Engineer: The target is acyl-coenzyme A thioesterase 13 from Rhabditomorpha: MRPISASEGRVKVEFEVTPAMTNPWGGLHGGCTATLVDVVTTAACLVTPRGKPGVSVDLHVTYLAAAREGDSLIMDAEVIKAGKTLAFTRADLILKESNRIVATGLHTKAFPPEK
The starting minibinder is: QEAIFVFDPAAFGSGSGVRREARALASIIVEEFRKRNPDSVDESEIERYEAEVIRTLEDQLEGLSLFQ

The predicted pose of the binder on its target:
């Protein structure tokens, strides 16, 4: 297990594509990619001074290349802008050995007032 | 290239495995939060933050088991 570098508003995770994560053609399931974008960009928000997960306003994933069972992937997520009520995040899903981008994600989170 | 949290691929085959990985990631997040806020929180506030992080990550990662 490798240590994670969780700097303010940035989180990286690594995983291997397992059979449970693939579609019938052996490629990483698009729904799995979207779930991981959601999780890891939310984690990036949690490591900001606000320290809250927020609620999703939109989640946009662009699928750029295939990943197969056994591939090692890195999800690299960061908060690109944080305002009073919104945070804008991005993520890249990257093949570890080639640095090829498999997918990109944008995730806007809202932080309603708690007064 | 940077330090990276590594999910155990076998964990995605069960709900307990997903929860275990969620807790491991939560531990890293809480440690980073503690480093950034060394004087501003007491032990009970850290415990509540940790519980929120764990619940959030468990709920979101649980969705991965639906792809089995």
């Amino acid at each position: 297990m490798r240590p994670i570098s969780a700097s303010e508003g940035r989180v990286k995770v690594e995983f291997e594509v397992t059979p449970a994560m693939t579609n019938p053609w052996g490629g990483l399931h698009g729904g799995c990619t979207a779930t991981l974008v959601d999780v890891v960009t939310t984690a990036a928000c949690l490591v900001t001074p606000r320290g809250k997960p927020g609620v999703s306003v939109d989640l946009h994933v662009t699928y750029l290349a295939a990943a197969r069972e056994g591939d090692s992937l890195i999800m690299d997520a960061e908060v690109i802008k944080a305002g009073k009520t919104l945070a804008f995040t991005r993520a890249d899903l990257i093949l570890k050995e080639s640095n090829r981008i498999v997918a990109t994600g944008l995730h806007t989170k809202a932080f309603p007032p708690e007064k | 290239q940077e330090a990276i949290f590594v999910f155990d691929p076998a964990a995605f085959g069960s709900g307990s495995g997903v929860r275990r990985e969620a807790r491991a990631l939560a531990s890293i997040i809480v440690e980073e939060f503690r480093k950034r806020n060394p004087d501003s929180v007491d032990e009970s506030e850290i415990e509540r933050y940790e519980a929120e992080v764990i619940r959030t990550l468990e709920d979101q990662l649980e969705g991965l088991s639906l792809f089995q």

Analyst: All structures and outcomes here are computed, and none has been checked by experiment.

Engineer: How does the binder fare with p.Phe7Val + p.Pro9Arg + p.Ile29Phe?

Analyst: This candidate is inferior by the score, so the starting design remains the incumbent. The swaps fall in the binder's strand, first helix and second helix, respectively. Neither design docks convincingly, leaving no contacts to explain the difference.

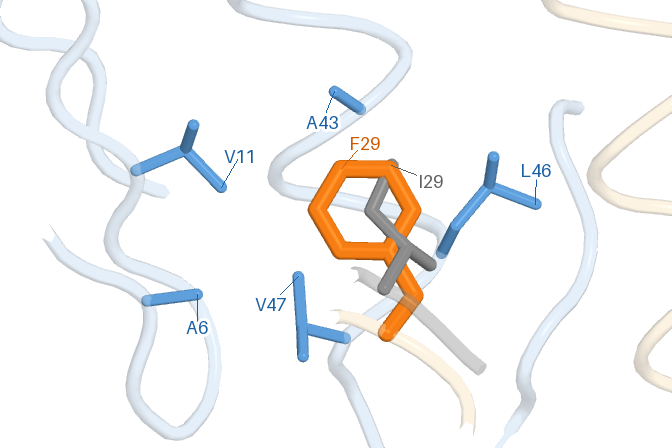
The p.Ile29Phe swap with target Val11, Ala43, Leu46 and Val47, showing the old side chain in gray, the new in orange and target residues in blue. In every panel, a dashed line is a polar contact in that particular model; the text counts only contacts that most of the models share.

Engineer: What about p.Ile4Tyr + p.Pro9Met + p.Glu32Gln?

Analyst: It is far superior by the score and becomes the incumbent. A credible pose appears, with the binder's strand pairing along target Lys12 to Glu14. From that strand, Tyr4 lies against both residues and hydrogen-bonds to Glu14. Binder Met9 nestles against target Phe15 and Met21, while Gln32 only grazes target Val47. The tyrosine's hydroxyl and the methionine's flexible, nonpolar chain plausibly both help, but the credit cannot be divided.

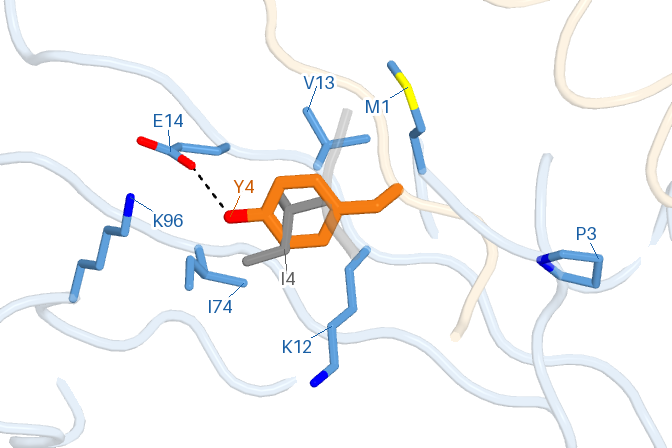
The p.Ile4Tyr swap with target Lys12, Val13, Glu14 and Ile74.

Engineer: And p.Glu2Arg + p.Phe5Trp + p.Gln68Met?

Analyst: By the score it is far inferior, and the pose becomes unreliable. Binder Glu2 forms a salt bridge with target Lys12, which arginine may repel. Binder Phe5 pairs its backbone with target Lys12 and Glu14, where a larger ring might disturb the strand. The binder's terminal Gln68 has little contact to lose.

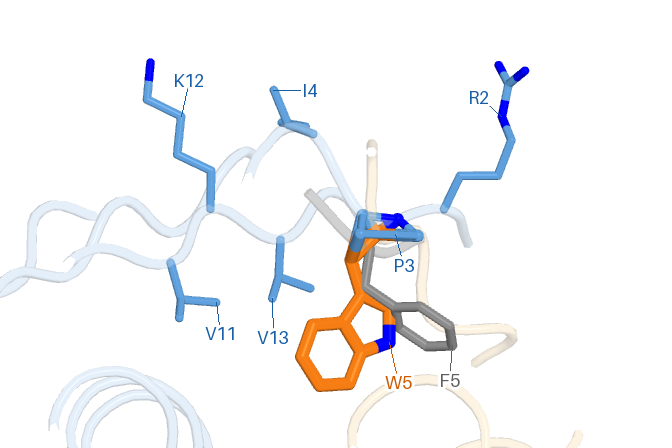
The p.Phe5Trp swap with target Val11, Lys12 and Val13.

Engineer: Suppose p.Glu2Arg + p.Phe5Arg + p.Phe7Val?

Analyst: That is also far inferior by the score, with no dependable placement. Two new positive charges enter the segment that runs beside target Lys12. Binder Phe7 rests on target Val13 and Leu36, and the shorter valine may not reach either.

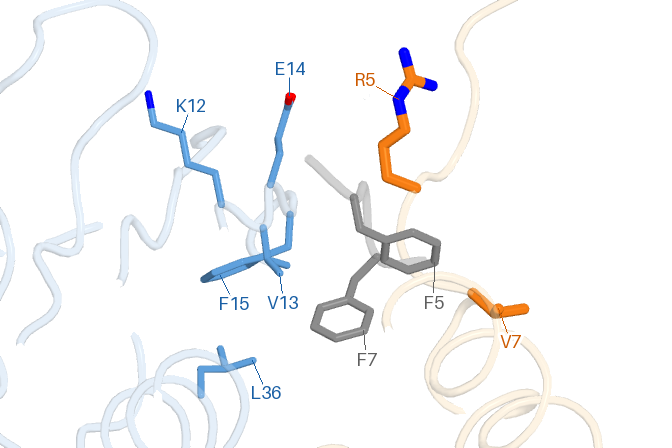
The p.Phe5Arg + p.Phe7Val swaps, overlaid on the earlier pose, with target Lys12, Val13, Glu14 and Leu36.

Engineer: What comes of p.Ala3Gly + p.Phe33Leu + p.Phe67Leu?

Analyst: A candidate far inferior by the score, whose position is uncertain. In the incumbent, Ala3 touches target Val11, Phe33 in the second helix covers target Val47, Pro49 and Gly51, and Phe67 in the third covers target Met21, His29, Gly31 and Cys32. Glycine may loosen the strand, and leucines probably cover those glycine-containing patches less well than flat rings.

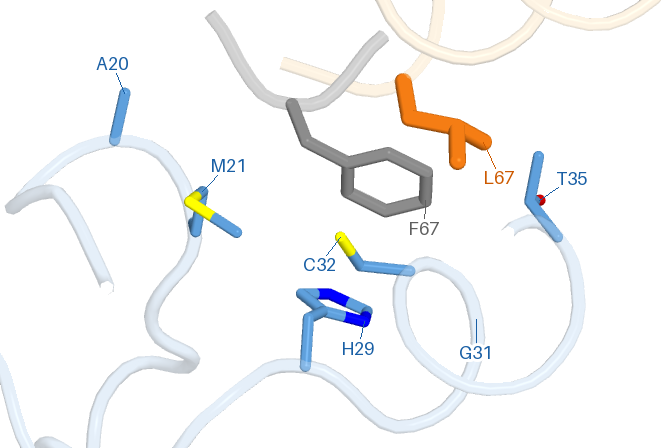
The p.Phe67Leu swap, overlaid on the earlier pose, with target Met21, His29, Gly31 and Cys32.

Engineer: How does p.Glu2Ile + p.Phe5Asn + p.Ile29Tyr compare?

Analyst: The score rates it far inferior, and no clear docking emerges. Isoleucine cannot keep the salt bridge to target Lys12, and asparagine is a poor strand former. Binder Ile29 sits against target Ala43, Leu46 and Val47, a nonpolar helical surface where tyrosine may be too bulky and polar.

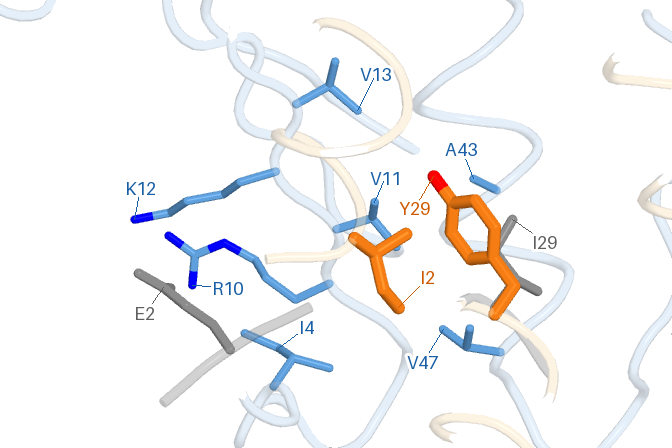
The p.Glu2Ile + p.Ile29Tyr swaps, overlaid on the earlier pose, with target Lys12, Ala43 and Val47.

Engineer: What happens with p.Val53Pro + p.Gln60His + p.Leu64Phe?

Analyst: It is far inferior by the score and lacks a trustworthy pose. All three sit in the binder's third helix: Val53 meets target Leu46, Gln60 hydrogen-bonds to target Asp38 and Thr42, and Leu64 contacts target Thr35 and Leu36. Proline could kink this helix, though either new ring might also fit badly.

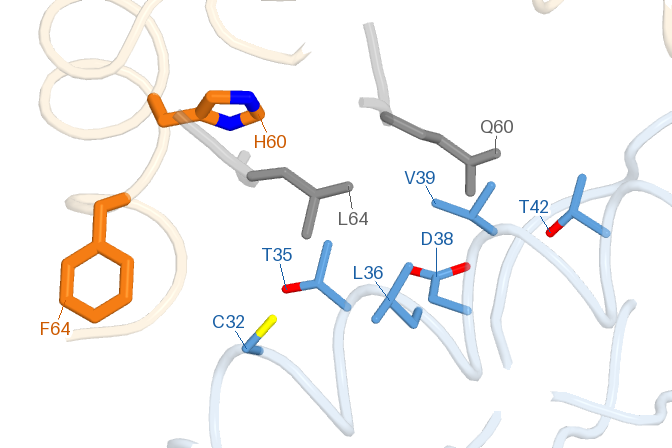
The p.Gln60His + p.Leu64Phe swaps, overlaid on the earlier pose, with target Thr35, Leu36, Asp38 and Thr42.

Engineer: Consider p.Glu2Lys + p.Tyr4Phe + p.Phe7Glu.

Analyst: This one is far inferior by the score. The binder adopts a different pose, where none of the three keeps steady contact with the target. The original arrangement probably suffers from reversing the charge beside target Lys12, deleting a hydroxyl near target Glu14, and putting an acid against target Val13 and Leu36.

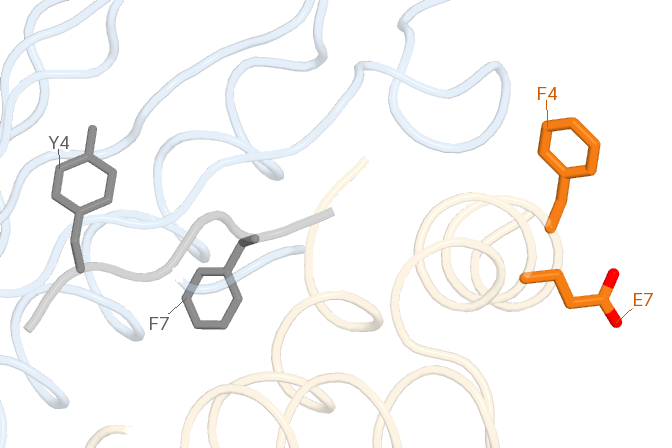
The p.Tyr4Phe + p.Phe7Glu swaps, with the old binder overlaid on the new pose and no target residue near enough to draw.

Engineer: And p.Glu2Ala + p.Arg36Tyr + p.Val53Ile?

Analyst: By the score, far inferior. Binder Ala2 touches target Arg10, giving up the Lys12 salt bridge. Binder Arg36 hydrogen-bonds to the backbone of target Arg10 and leans on Val47, whereas Tyr36 turns to target Arg2, Ser5 and Ser7. Binder Ile53 still meets target Leu46, but Ala3 leaves target Val11. The new contacts apparently fail to repay those lost.

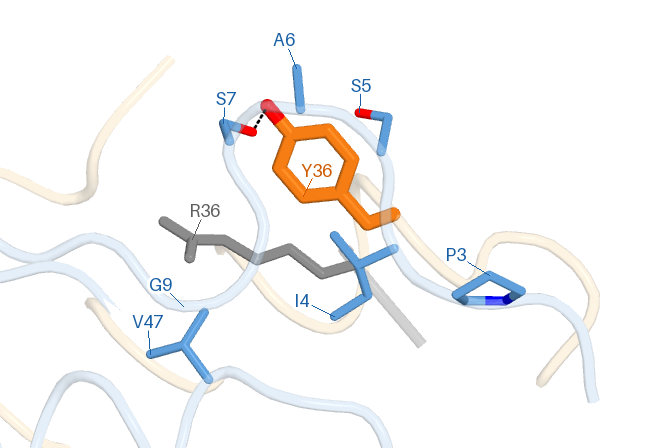
The p.Arg36Tyr swap with target Ser5, Ser7 and Val47.

Engineer: Where does p.Val6Tyr + p.Ile29Met + p.Phe33Glu land?

Analyst: It is far inferior by the score, with docking in doubt. Binder Val6 lies against target Glu14, while Ile29 and Phe33 flank target Val47. Methionine preserves the nonpolar character, but glutamate brings a charge to that greasy patch, making it my main suspect.

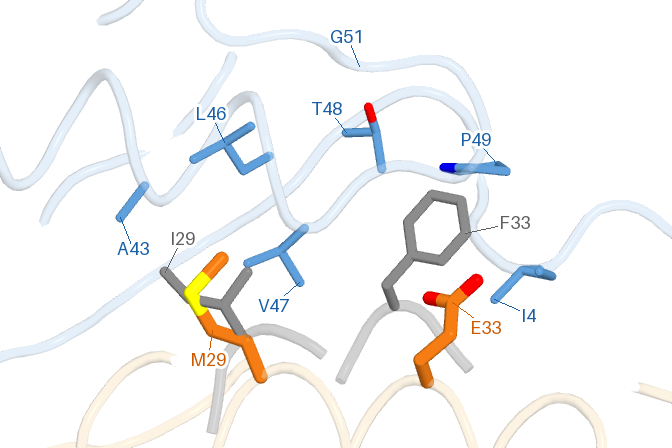
The p.Ile29Met + p.Phe33Glu swaps with target Ala43, Val47, Pro49 and Gly51.

Engineer: What of p.Glu2Pro + p.Tyr4Arg + p.Leu64Ile?

Analyst: The candidate is far inferior by the score and finds no convincing position. Proline removes the charge partner of target Lys12, and arginine replaces the ring beside it with a like charge. Isoleucine's branching may also suit the helix facing target Thr35 and Leu36 less well.

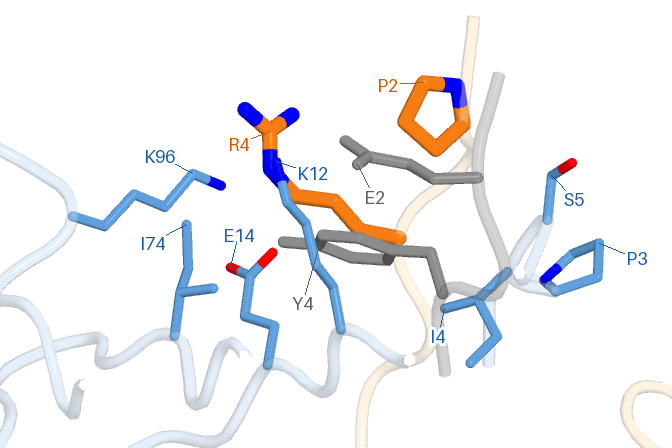
The p.Tyr4Arg + p.Glu2Pro swaps with target Lys12, Glu14 and Ile74.

Engineer: How about p.Ala3Val + p.Tyr4His + p.Glu58Val?

Analyst: The score finds it inferior. Binder Val3 keeps target Val11 and extends the backbone pairing to Arg10. Binder His4 still touches target Lys12 but loses Glu14, perhaps because it is shorter than tyrosine, and that may outweigh the gains. Binder position 58 has no lasting target contact either way.

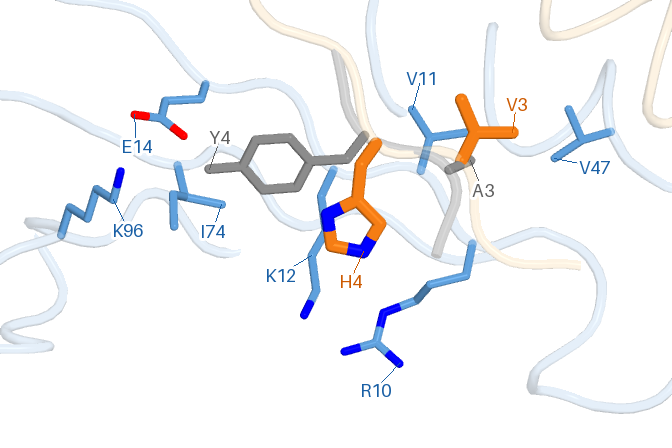
The p.Ala3Val + p.Tyr4His swaps with target Arg10, Val11, Lys12 and Glu14.

Engineer: And p.Gln1Ser + p.Phe7Leu + p.Ala10Arg?

Analyst: Superior by the score, it takes over as the incumbent. Binder Leu7 retains target Val13 and the backbone bond to Glu14 while giving up Leu36, so a ring is not essential there. Binder Arg10 brushes target Thr18, and position 1 remains free. These contacts do not readily explain the gain.

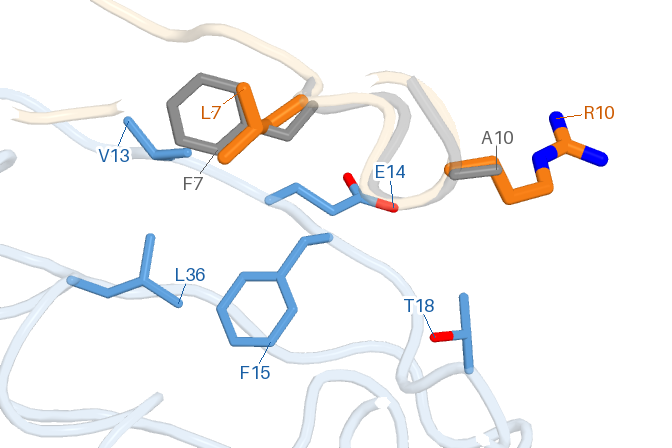
The p.Phe7Leu + p.Ala10Arg swaps with target Val13, Glu14, Thr18 and Leu36.

Engineer: What does p.Phe5Met + p.Ile29Glu + p.Gln68Val do?

Analyst: It proves far inferior by the score, without a reliable pose. Glutamate replaces the binder's nonpolar contact with target Ala43 and Val47, and burying a charge there is probably costly. Methionine could still make the backbone bonds of binder Phe5, and Gln68 merely skims target Ala20.

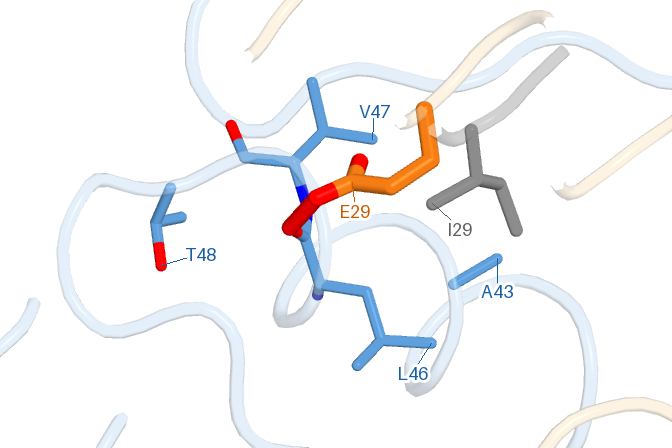
The p.Ile29Glu swap with target Ala43, Leu46 and Val47.

Engineer: Take p.Leu25Arg + p.Phe33Leu + p.Leu57Tyr.

Analyst: That is far inferior by the score, and its placement is unclear. The binder again loses the ring covering target Val47 through Gly51. Binder Leu25 has no consistent target contact and Leu57 only grazes target Val39, so their replacements might instead upset the binder's own packing.

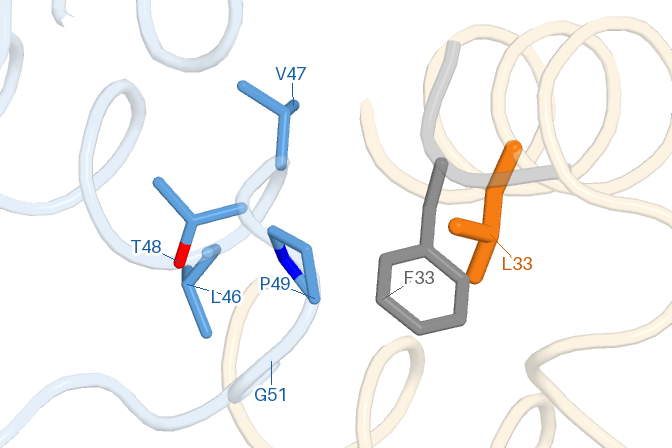
The p.Phe33Leu swap, overlaid on the earlier pose, with target Val47, Thr48, Pro49 and Gly51.

Engineer: What is the verdict on p.Phe33His + p.Glu52Trp + p.Phe67Ile?

Analyst: Far inferior by the score. Binder His33 trades broad packing for a hydrogen bond to the backbone of target Leu46. In the third helix, Trp52 contacts target Asp38, Val39 and Thr42, but Glu52's salt bridge to target Lys52 disappears. Binder Ile67 just reaches target His29, abandoning Met21, Gly31 and Cys32. Several anchors seem to weaken together.

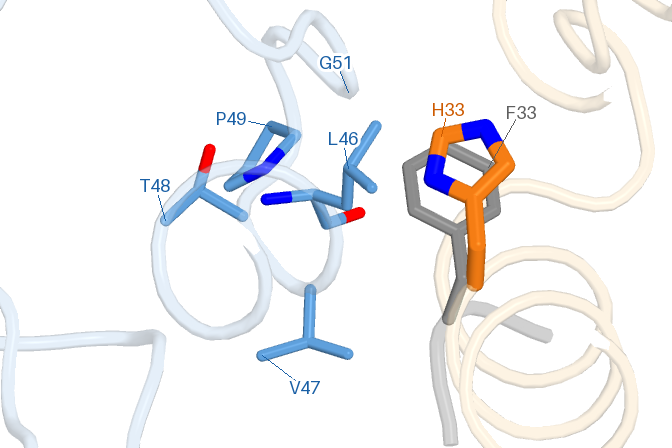
The p.Phe33His swap with target Leu46, Val47, Pro49 and Gly51.

Engineer: And p.Leu25Phe + p.Arg36Lys + p.Gln60Lys?

Analyst: This candidate is superior by the score and becomes the incumbent. From the second helix, Phe25 reaches target Val11, Val13 and Ala43, apparently filling nonpolar space that leucine leaves open. Binder Lys60 exchanges glutamine's hydrogen bonds for a salt bridge with target Asp38, although target Lys109 is close. Binder Lys36 loses arginine's bonds to the target backbone at Glu8 and Arg10. The new packing and charge pair presumably outweigh that loss.

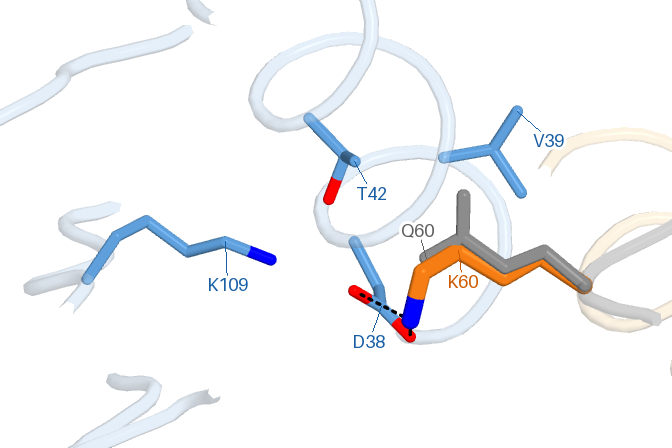
The p.Gln60Lys swap with target Asp38, Val39, Thr42 and Lys109.

Engineer: How does p.Glu2Ile + p.Glu62Arg + p.Phe67Ala fare?

Analyst: It is inferior by the score. Binder Ile2 lies against target Arg10 and Lys12 without a salt bridge, and Ala67 loses the ring's contacts with target His29, Gly31 and Cys32. Binder Leu64 picks up Cys32, seemingly too little compensation. Binder position 62 makes no steady contact before or after.

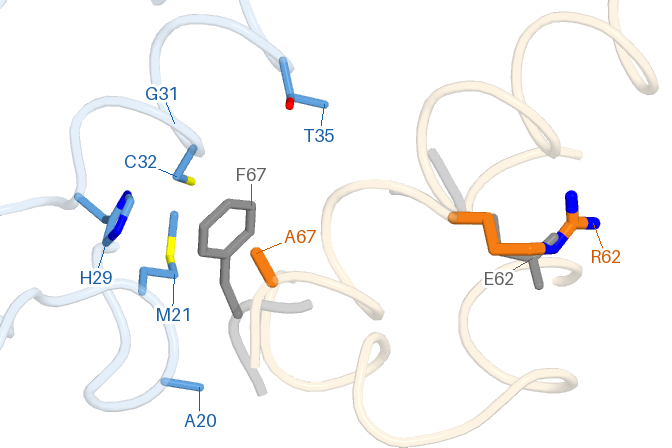
The p.Phe67Ala + p.Glu62Arg swaps with target His29, Gly31 and Cys32.

Engineer: Which design is best overall?

Analyst: The incumbent carrying p.Gln1Ser + p.Ile4Tyr + p.Phe7Leu + p.Pro9Met + p.Ala10Arg + p.Leu25Phe + p.Glu32Gln + p.Arg36Lys + p.Gln60Lys. It is far superior to the start by the score, with a confidently predicted interface.
Its sequence is: SEAYFVLDMRAFGSGSGVRREARAFASIIVEQFRKKNPDSVDESEIERYEAEVIRTLEDKLEGLSLFQ

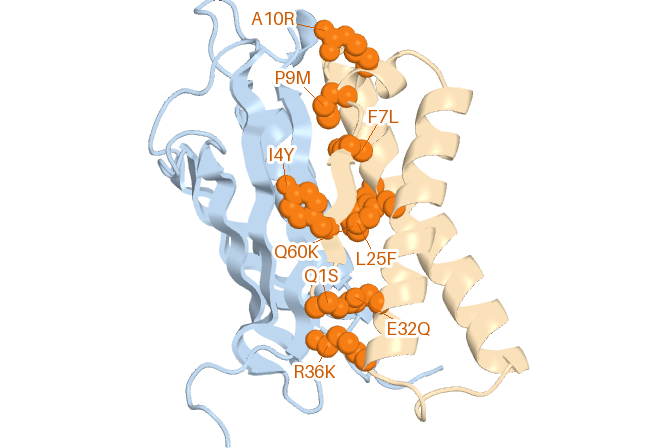
The final complex, with the target pale blue, the binder pale orange and side chains that differ from the start as orange spheres.

Engineer: What does this target want from a binder?

Analyst: The predictions favor a strand, binder residues 3 to 7, paired along target Lys12 to Glu14. They favor an acid at binder position 2 for target Lys12, tyrosine at 4 for Glu14, and nonpolar side chains at 7 and 9 for Val13, Phe15 and Met21.

On the binder's second helix, the preference is for Phe25 and Ile29 against target Val11 and Ala43, and Phe33 over target Val47 through Gly51. On the third, it is for Glu52 opposite target Lys52, Lys60 opposite Asp38, Leu64 against Thr35 and Leu36, and Phe67 over His29, Gly31 and Cys32.

The predictions disfavor positive charges beside target Lys12, acids at binder positions 7, 29 and 33, proline within the third helix, and replacing the rings at 5, 33 or 67. Because every candidate combines several swaps, each single-position preference remains an inference.